Substitutions in a minibinder against a glutathione S-transferase family protein

The target was a glutathione S-transferase family protein from Alphaproteobacteria.

Target sequence: MGLTIYGTARSRTARVLWMAKELELAFEHVPLAMSDAALKQPAFLKINPAGRVPAIDDDGLAMSESLAINLYLARKYGDRASPSLAPASLEEEARIWQWSSWAMTDLEGPLTLVHLHRNFYPPDKRDPKAAESAEAQVQRPLGMLEAILASSPYLLGQRFTVADLNVAGVLSASRIAVIEMAAFPKIVDWTNRCHIRPAQLAARAIAR

Starting binder sequence: MSEDEIEKEELKEMVREQFEKFMDLMDRKGPDKNLQWQLRLMEENLDEIYEIVKDKEDKKKIDEMIEMVDIKLKKIRKE

Predicted starting complex, target first:
């Protein structure tokens, strides 16, 4: 059987490809575009009923949701990385769940709105007030993250974990670039350190 | 996901806008952290546009810009 990763590397699937590269996993990559008609076909809907990417099939286990997939991969395959990416304890694993859930709840949506309305949409489709409101919404979450990183090189302490991978995956260059980051120098430093990891660079190269 | 909210003519304008920004970035010189940052942003933007553009010539143009951005980024990191 083995691991299959569905989705173009030019999408949130990049988060899963990054994790797979950190674990040095062999995998089949099926680079379905987000608009691919195959996503609506019964064969794919059996893998992900939502009809979206990323999705995986790992030894018959079908999953979706990029950050959740990475938690699964860390638990099952984490000891393949050196140092290990497997959760070292229940407490560590709970913190990894907490960070991953927080990123999707507090960062993903607002950062996407700022990106769309300041950078991605054509100028006549941009709503500056929507972007301003969304940027205001992330100030408190980013302040909390900044404070944690002021006293720790990584989210859980001295080593890179899947919590860092998941949160830095949400804080991609296109998301950081569209907000004012002068108040968050530790986040800027930390995301750079995460984003230049060899595995991340290798995952980005898949699209090339 | 509904990508048809951006019309075909709007997509062509987005590609043109990115190309103008690309030309400006390619003309800039030196190991400037701001330039490196803008090149990384350009690369991610082009990836997103690539995924919603259907015109093959526009996709090819986007890929060519991405390749040149990647080359410039690698040079800056070595400097």
């Amino acid at each position: 059987m083995g691991l299959t990763i569905y989705g173009t590397a030019r999408s949130r699937t990049a988060r899963v490809l990054w994790m797979a590269k950190e674990l040095e996993l062999a995998f089949e990559h099926v680079p379905l575009a987000m608009s691919d008609a195959a996503l609506k076909q019964p064969a794919f809907l059996k893998i992900n009923p939502a009809g979206r990417v990323p999705a995986i099939d790992d030894d018959g286990l079908a999953m979706s949701e990029s950050l959740a997939i990475n938690l699964y991969l860390a638990r099952k395959y984490g000891d393949r990385a050196s140092p290990s990416l497997a959760p070292a304890s229940l407490e560590e694993e709970a913190r990894i769940w907490q960070w991953s859930s927080w990123a999707m709840t507090d960062l993903e949506g607002p950062l996407t709105l700022v990106h769309l309305h300041r950078n991605f949409y054509p100028p006549d489709k941009r709503d500056p007030k929507a972007a301003e409101s969304a940027e205001a919404q992330v100030q408190r979450p980013l302040g909390m993250l900044e404070a944690i990183l002021a006293s720790s090189p990584y989210l859980l302490g001295q080593r890179f974990t899947v919590a860092d991978l998941n949160v830095a995956g949400v804080l991609s260059a296109s998301r950081i670039a569209v907000i004012e980051m002068a108040a968050f120098p530790k986040i800027v430093d930390w995301t750079n350190r995460c984003h230049i990891r060899p595995a991340q660079l290798a995952a980005r190269a898949i699209a090339r | 996901m509904s990508e048809d909210e951006i019309e075909k003519e709007e997509l062509k304008e987005m590609v043109r806008e990115q190309f103008e920004k690309f030309m400006d970035l390619m003309d800039r010189k030196g190991p400037d952290k701001n330039l490196q940052w803008q090149l990384r942003l350009m690369e991610e933007n082009l990836d997103e546009i690539y995924e919603i553009v259907k015109d093959k010539e526009d996709k090819k143009k986007i890929d060519e810009m991405i390749e040149m951005v990647d080359i410039k980024l690698k040079k800056i990191r070595k400097e």

All structures and binding effects here were predicted by computation, and none was measured in an experiment.

In round 1, the binder was given L41K and E44Q, and it was predicted to bind the target far worse. In the starting design, which served as the template, L41 in the binder's second helix rested against target S174 and A177. Nearby, binder E44 hydrogen bonded to target S172 and S174 and to the backbone of A173 and S174. The variant could not be placed reliably, so its contacts were unknown. Hydroxyls and backbone NH groups suit a carboxylate, which glutamine imitates imperfectly, while lysine put a charge where leucine had been. Either could have done the damage, and the template was kept.

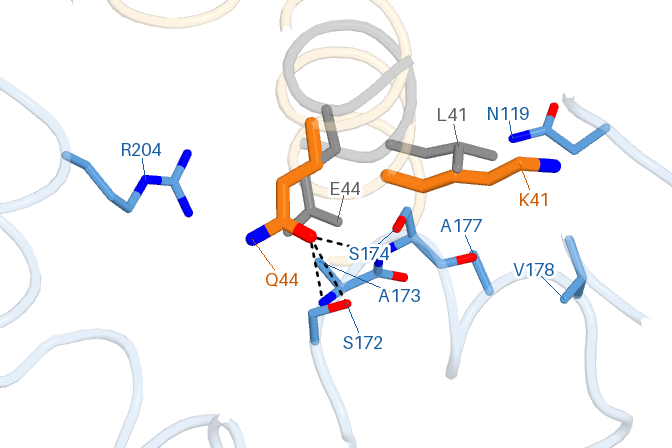
L41K and E44Q near target S172, A173, S174 and A177, with old side chains in gray, new ones in orange and target residues in blue. Here and below, any dashes link polar atoms that lie close in one sampled model; the description keeps to bonds found in a majority of the models.

In round 2, I6H, E43R and D47S, applied together, yielded a far looser binder in the prediction. Binder I6 had only grazed target F120 and Y121, but E43 had formed salt bridges with target R204 and R208, and D47 with target R10 and R208. Again, no trustworthy binding arrangement emerged. Removing both acids and setting an arginine opposite the target's arginines plausibly turned attraction into repulsion, although no single substitution could be blamed. The template stayed.

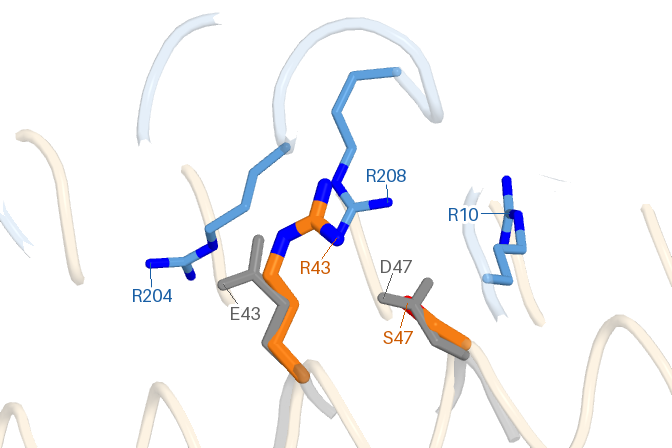
E43R and D47S near target R10, R204 and R208, with the variant laid onto the earlier design's pose.

In round 3, for the binder carrying W37L, the predicted association was strongly favored over the template. This second-helix tryptophan had lain against target A173 and I176, whereas leucine met A173 and A177. Binder R40 also came into contact with A173, though binder E48 lost its salt bridge to target R175. A compact aliphatic side chain probably fitted this small hydrophobic patch better than a broad, rigid indole. Since it was the only substitution, W37L earned the credit, and it entered the template.

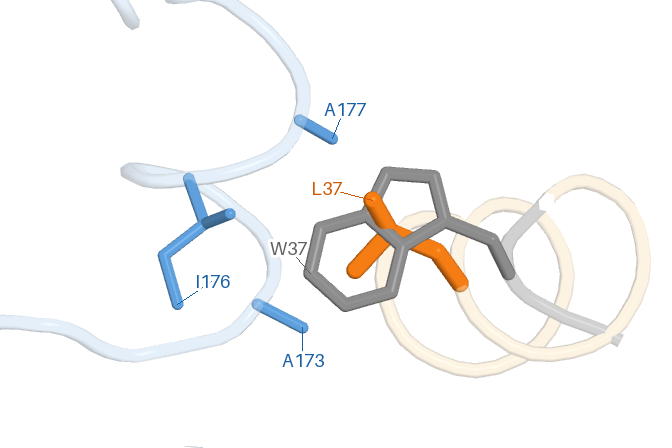
W37L beside target A173, I176 and A177.

In round 4, given I6F and E17M, the binder was expected to bind better. I6, in the binder's N-terminal loop, had scarcely reached target F120 and P122, while phenylalanine settled against F120, Y121, P122 and K125. In the binder's first helix, position 17 exchanged a salt bridge with target R126 for contact between methionine and target P123. Aromatic rings and prolines offer good nonpolar surfaces, so fuller coverage of this stretch was a reasonable explanation, though each substitution's share was unknown. Both were carried forward.

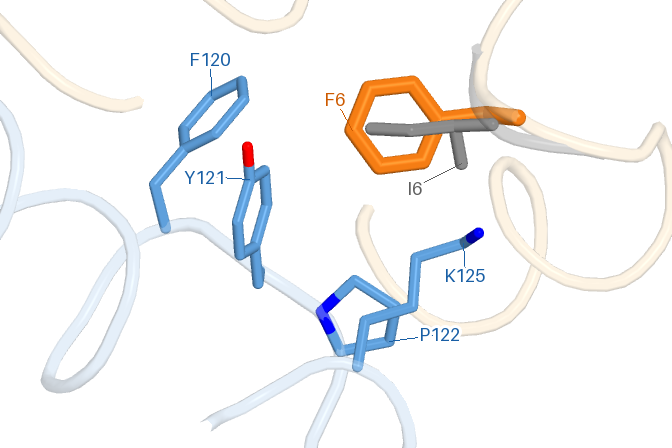
I6F beside target F120, Y121, P122 and K125.

In round 5, E3D, D47N and Y50V yielded a binder modelled as looser than the template. Binder position 3 lost only a faint contact with target S35, and V50 still touched target R10, as the tyrosine had. N47 hydrogen bonded to R10 but lacked the aspartate's salt bridges to target R10 and R208. Asparagine keeps the shape of aspartate without its charge, which made this the likeliest cost, although the smaller side chain at 50 may have contributed. None of the three was kept.

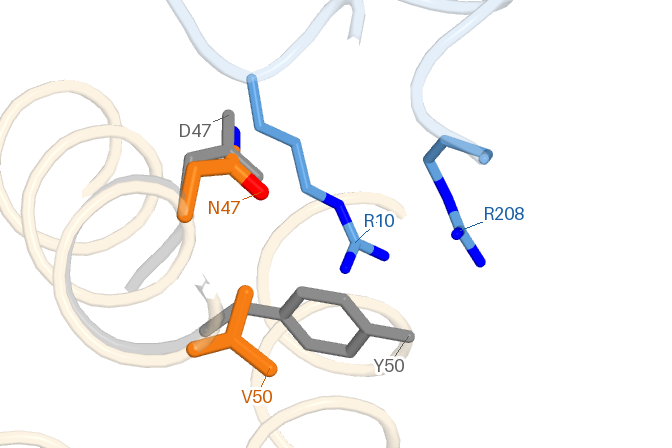
D47N and Y50V near target R10 and R208.

In round 6, with E10K, D47S and E51S, the computed association was strongly disfavored relative to the template. Binder E10 had formed a salt bridge with target K125, while also lying near the like-charged D124. Binder D47 had paired with target R10 and R208, and binder E51 had hydrogen bonded to target T8 and leaned on R10 and M34. The variant's position on the target was too uncertain to interpret. Stripping acids from opposite basic residues probably hurt here, as in round 2, and the template was unchanged.

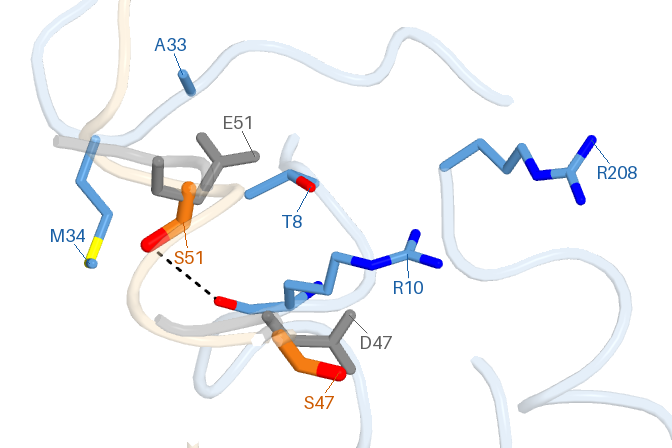
D47S and E51S near target T8, R10, M34 and R208.

In round 7, the binder was given K29P, L41G and Y50F, and it was predicted to bind better. Position 29, in a binder loop, had no lasting target contact before or after. F50 lay against target R10 as Y50 had, suggesting that the hydroxyl was dispensable. G41 only brushed target N119, A173 and S174, where leucine had pressed on N119, S174 and A177. Elsewhere, binder E10 gained contact with target P122 and D124, and binder E13 with P123. Removing the leucine may have let the binder settle differently, or proline may have stiffened the loop, but the contacts did not single out a cause. All three joined the template.

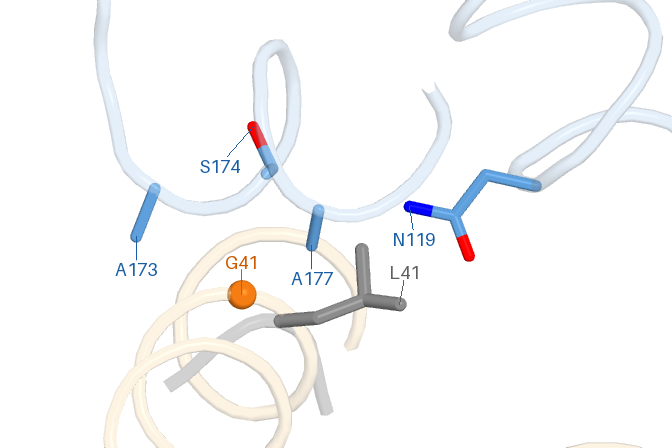
L41G near target N119, A173, S174 and A177.

In round 8, D4V and R40N yielded a binder predicted to be about equivalent to the template. In the binder's N-terminal loop, valine gave up the aspartate's hydrogen bond to target Y121 but touched both Y121 and K125. Binder position 40 traded a hydrogen bond to target N192 for one to target R204. These looked like even exchanges, although opposing effects could have cancelled. The template was retained.

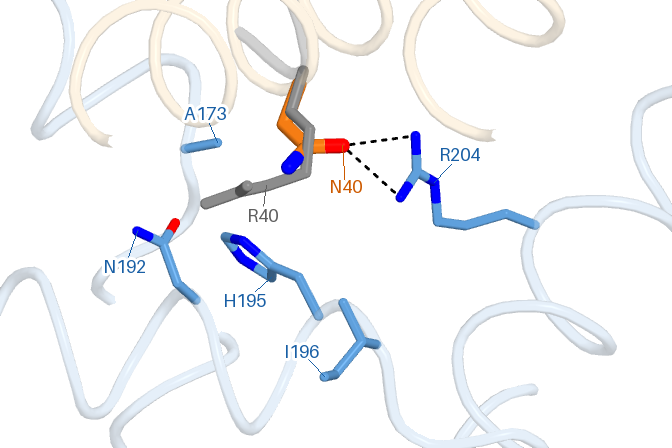
R40N near target N192, H195 and R204.

In round 9, for the binder carrying G41Q, the modelled association was disfavored relative to the template. Glutamine made fuller contact with target S174 and A177 than glycine had, but binder Q38 lost its hydrogen bond to the backbone of A177. Binder E10 and E13 also drew away from target D124 and P123, respectively. A long polar side chain here may have disturbed the seating of the binder, so that added local contact came at a price elsewhere. Glycine stayed.

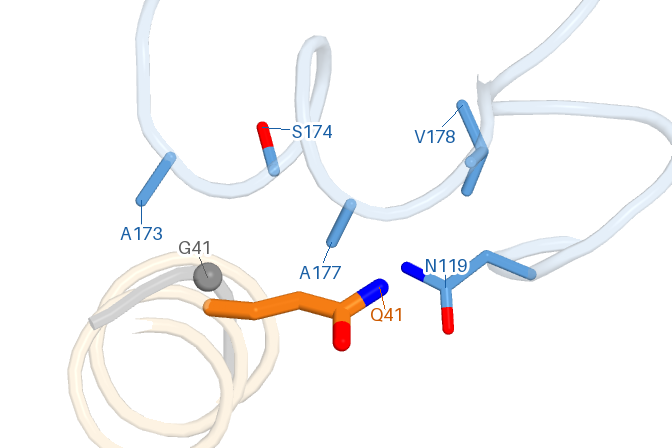
G41Q beside target S174 and A177.

In round 10, given D4V alone, the binder was expected to bind much as before. Valine again replaced the hydrogen bond to target Y121 with nonpolar contact against Y121 and K125. This suggested that R40N had also been roughly neutral in round 8, since D4V had no evident effect for it to cancel. The template kept D4.

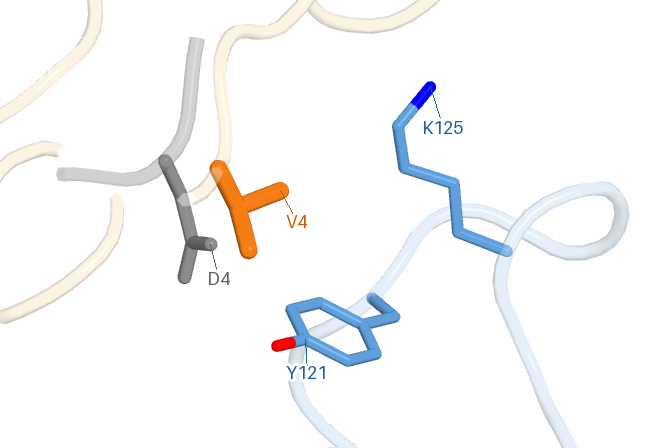
D4V beside target Y121 and K125.

In round 11, L37V and E44K yielded a looser binder in the prediction. The shorter V37 still reached target I176 and A177 but no longer A173. K44 touched target S174 yet made none of the glutamate's hydrogen bonds with target S172, A173 and S174. Lysine's ammonium group cannot accept hydrogen bonds, so losing that network was a plausible cause, consistent with round 1. The valine's reduced reach could also have mattered, and neither substitution was adopted.

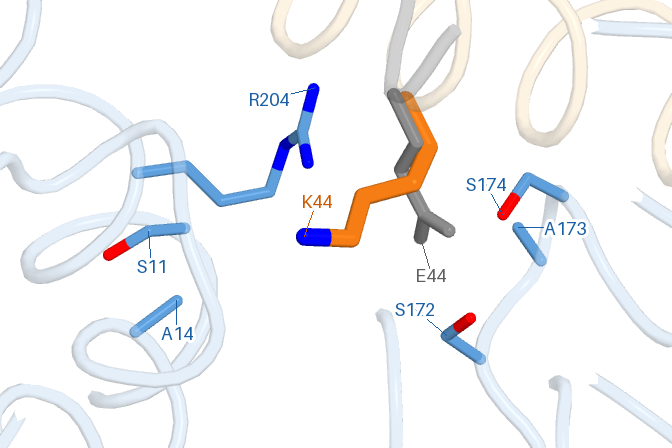
E44K near target S172, A173 and S174.

In round 12, with M1H and N45T, the computed association was on par with the template. Histidine at the binder's N-terminus touched target L116 as methionine had. T45 kept the asparagine's contact with target H115 and a hydrogen bond to N119, but lost the bond to the N119 backbone. Binder Q18 now hydrogen bonded to N119, including its backbone, which may have compensated. The template was left as it was.

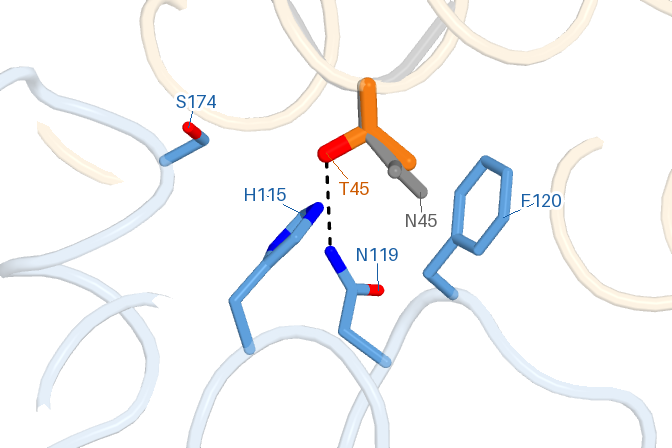
N45T near target H115, N119 and F120.

In round 13, the binder was given K21N, Q36L and L73I, and it was predicted to bind about as well as before. Binder K21 and Q36 had only skimmed target N119 and N192, respectively, and their replacements held no persistent contact. Position 73, in the binder's third helix, stayed clear of the target with either side chain. Binder R40 lost its hydrogen bond to N192 without apparent cost, suggesting that this bond contributed little. Nothing was carried forward.

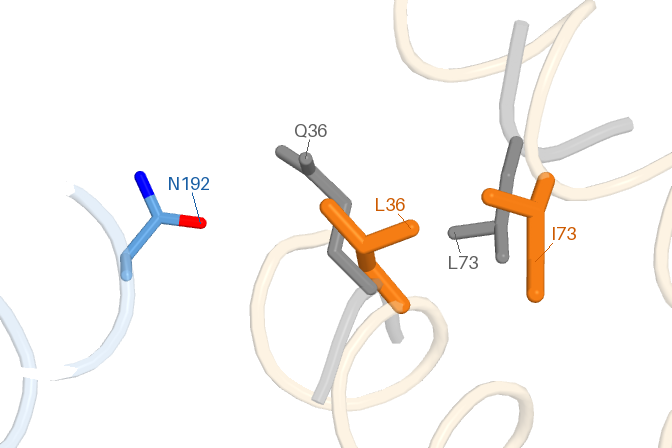
Q36L and L73I, shown with target N192.

In round 14, K33N, Q36L and N45T yielded a binder modelled as equivalent to the template. Binder position 33 shifted from a glancing contact with target D189 to equally faint ones with V188 and N192, while L36 lost touch with N192. T45 behaved as in round 12, with binder Q18 again taking up the bond to the target's N119 backbone. Binder D47 gained a salt bridge to target R204, but this brought no net benefit, and the template stayed.

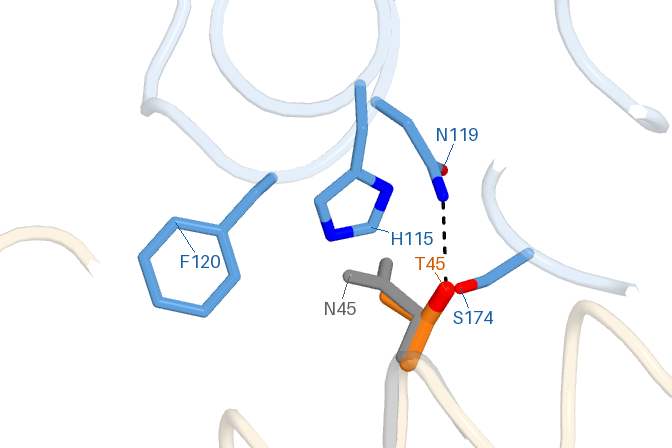
N45T beside target H115, N119 and F120.

In round 15, for the binder carrying D4V and K33N, the predicted association was on par with the template. V4 once more rested on target Y121 and K125 without the aspartate's hydrogen bond, and N33 grazed target N192 in place of D189. Both binder positions seemed tolerant, probably because they lay at the rim of the interface. Neither substitution was kept.

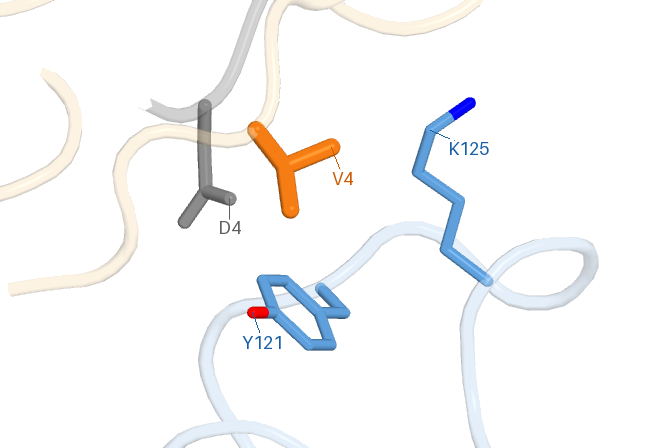
D4V near target Y121 and K125.

In round 16, given Q36L alone, the binder was expected to bind essentially no differently. Leucine, like glutamine, made only marginal contact with target N192. Extra hydrophobicity presumably offered little with so little surface to bury, and the template was kept.

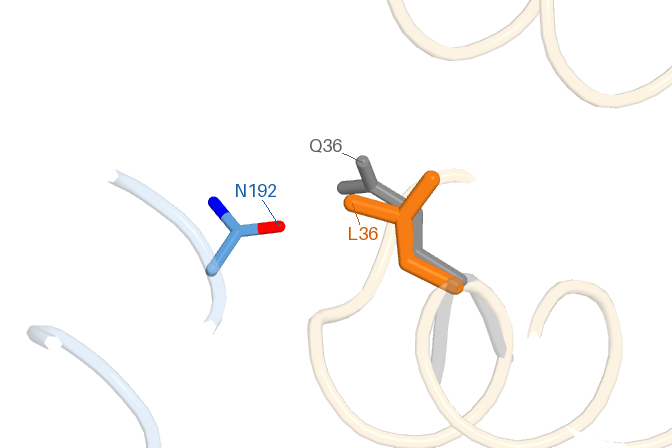
Q36L near target N192.

The best design overall was therefore the one from round 7, carrying I6F, E17M, K29P, W37L, L41G and Y50F. It was predicted to bind far better than the starting design, with a confidently modelled interface.

Final binder sequence: MSEDEFEKEELKEMVRMQFEKFMDLMDRPGPDKNLQLQLRGMEENLDEIFEIVKDKEDKKKIDEMIEMVDIKLKKIRKE

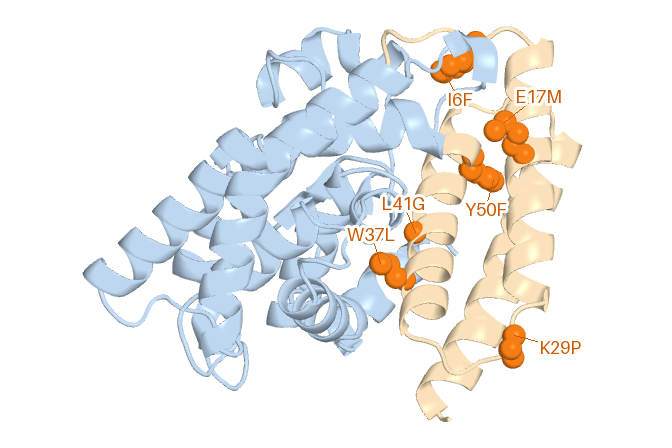
The whole final complex, with the target in pale blue, the binder in pale orange and side chains that differ from the start as orange spheres.

The predictions favored a binder whose second helix presented acids to the target: E43 to R204, D47 to R10 and R208, E44 to the hydroxyls and backbone of S172 through S174, E48 to H115 and R175, and E51 to T8. Every variant that removed the acid at 43, 44, 47 or 51 fared worse, although always alongside other substitutions. They also favored nonpolar coverage of target F120 through P123, supplied by binder F6, M14, M17, I49 and I52, and they accommodated a phenylalanine at 50 against target R10.

The clearest single preferences were leucine over tryptophan at binder position 37, facing target A173, I176 and A177, and glycine over glutamine at 41. Binder positions 1, 4, 33, 36, 40 and 45 tolerated the replacements tried. The predictions argued against long polar side chains at 41, against neutralizing or reversing the acids that faced the target's arginines, and against giving up the carboxylate at 44.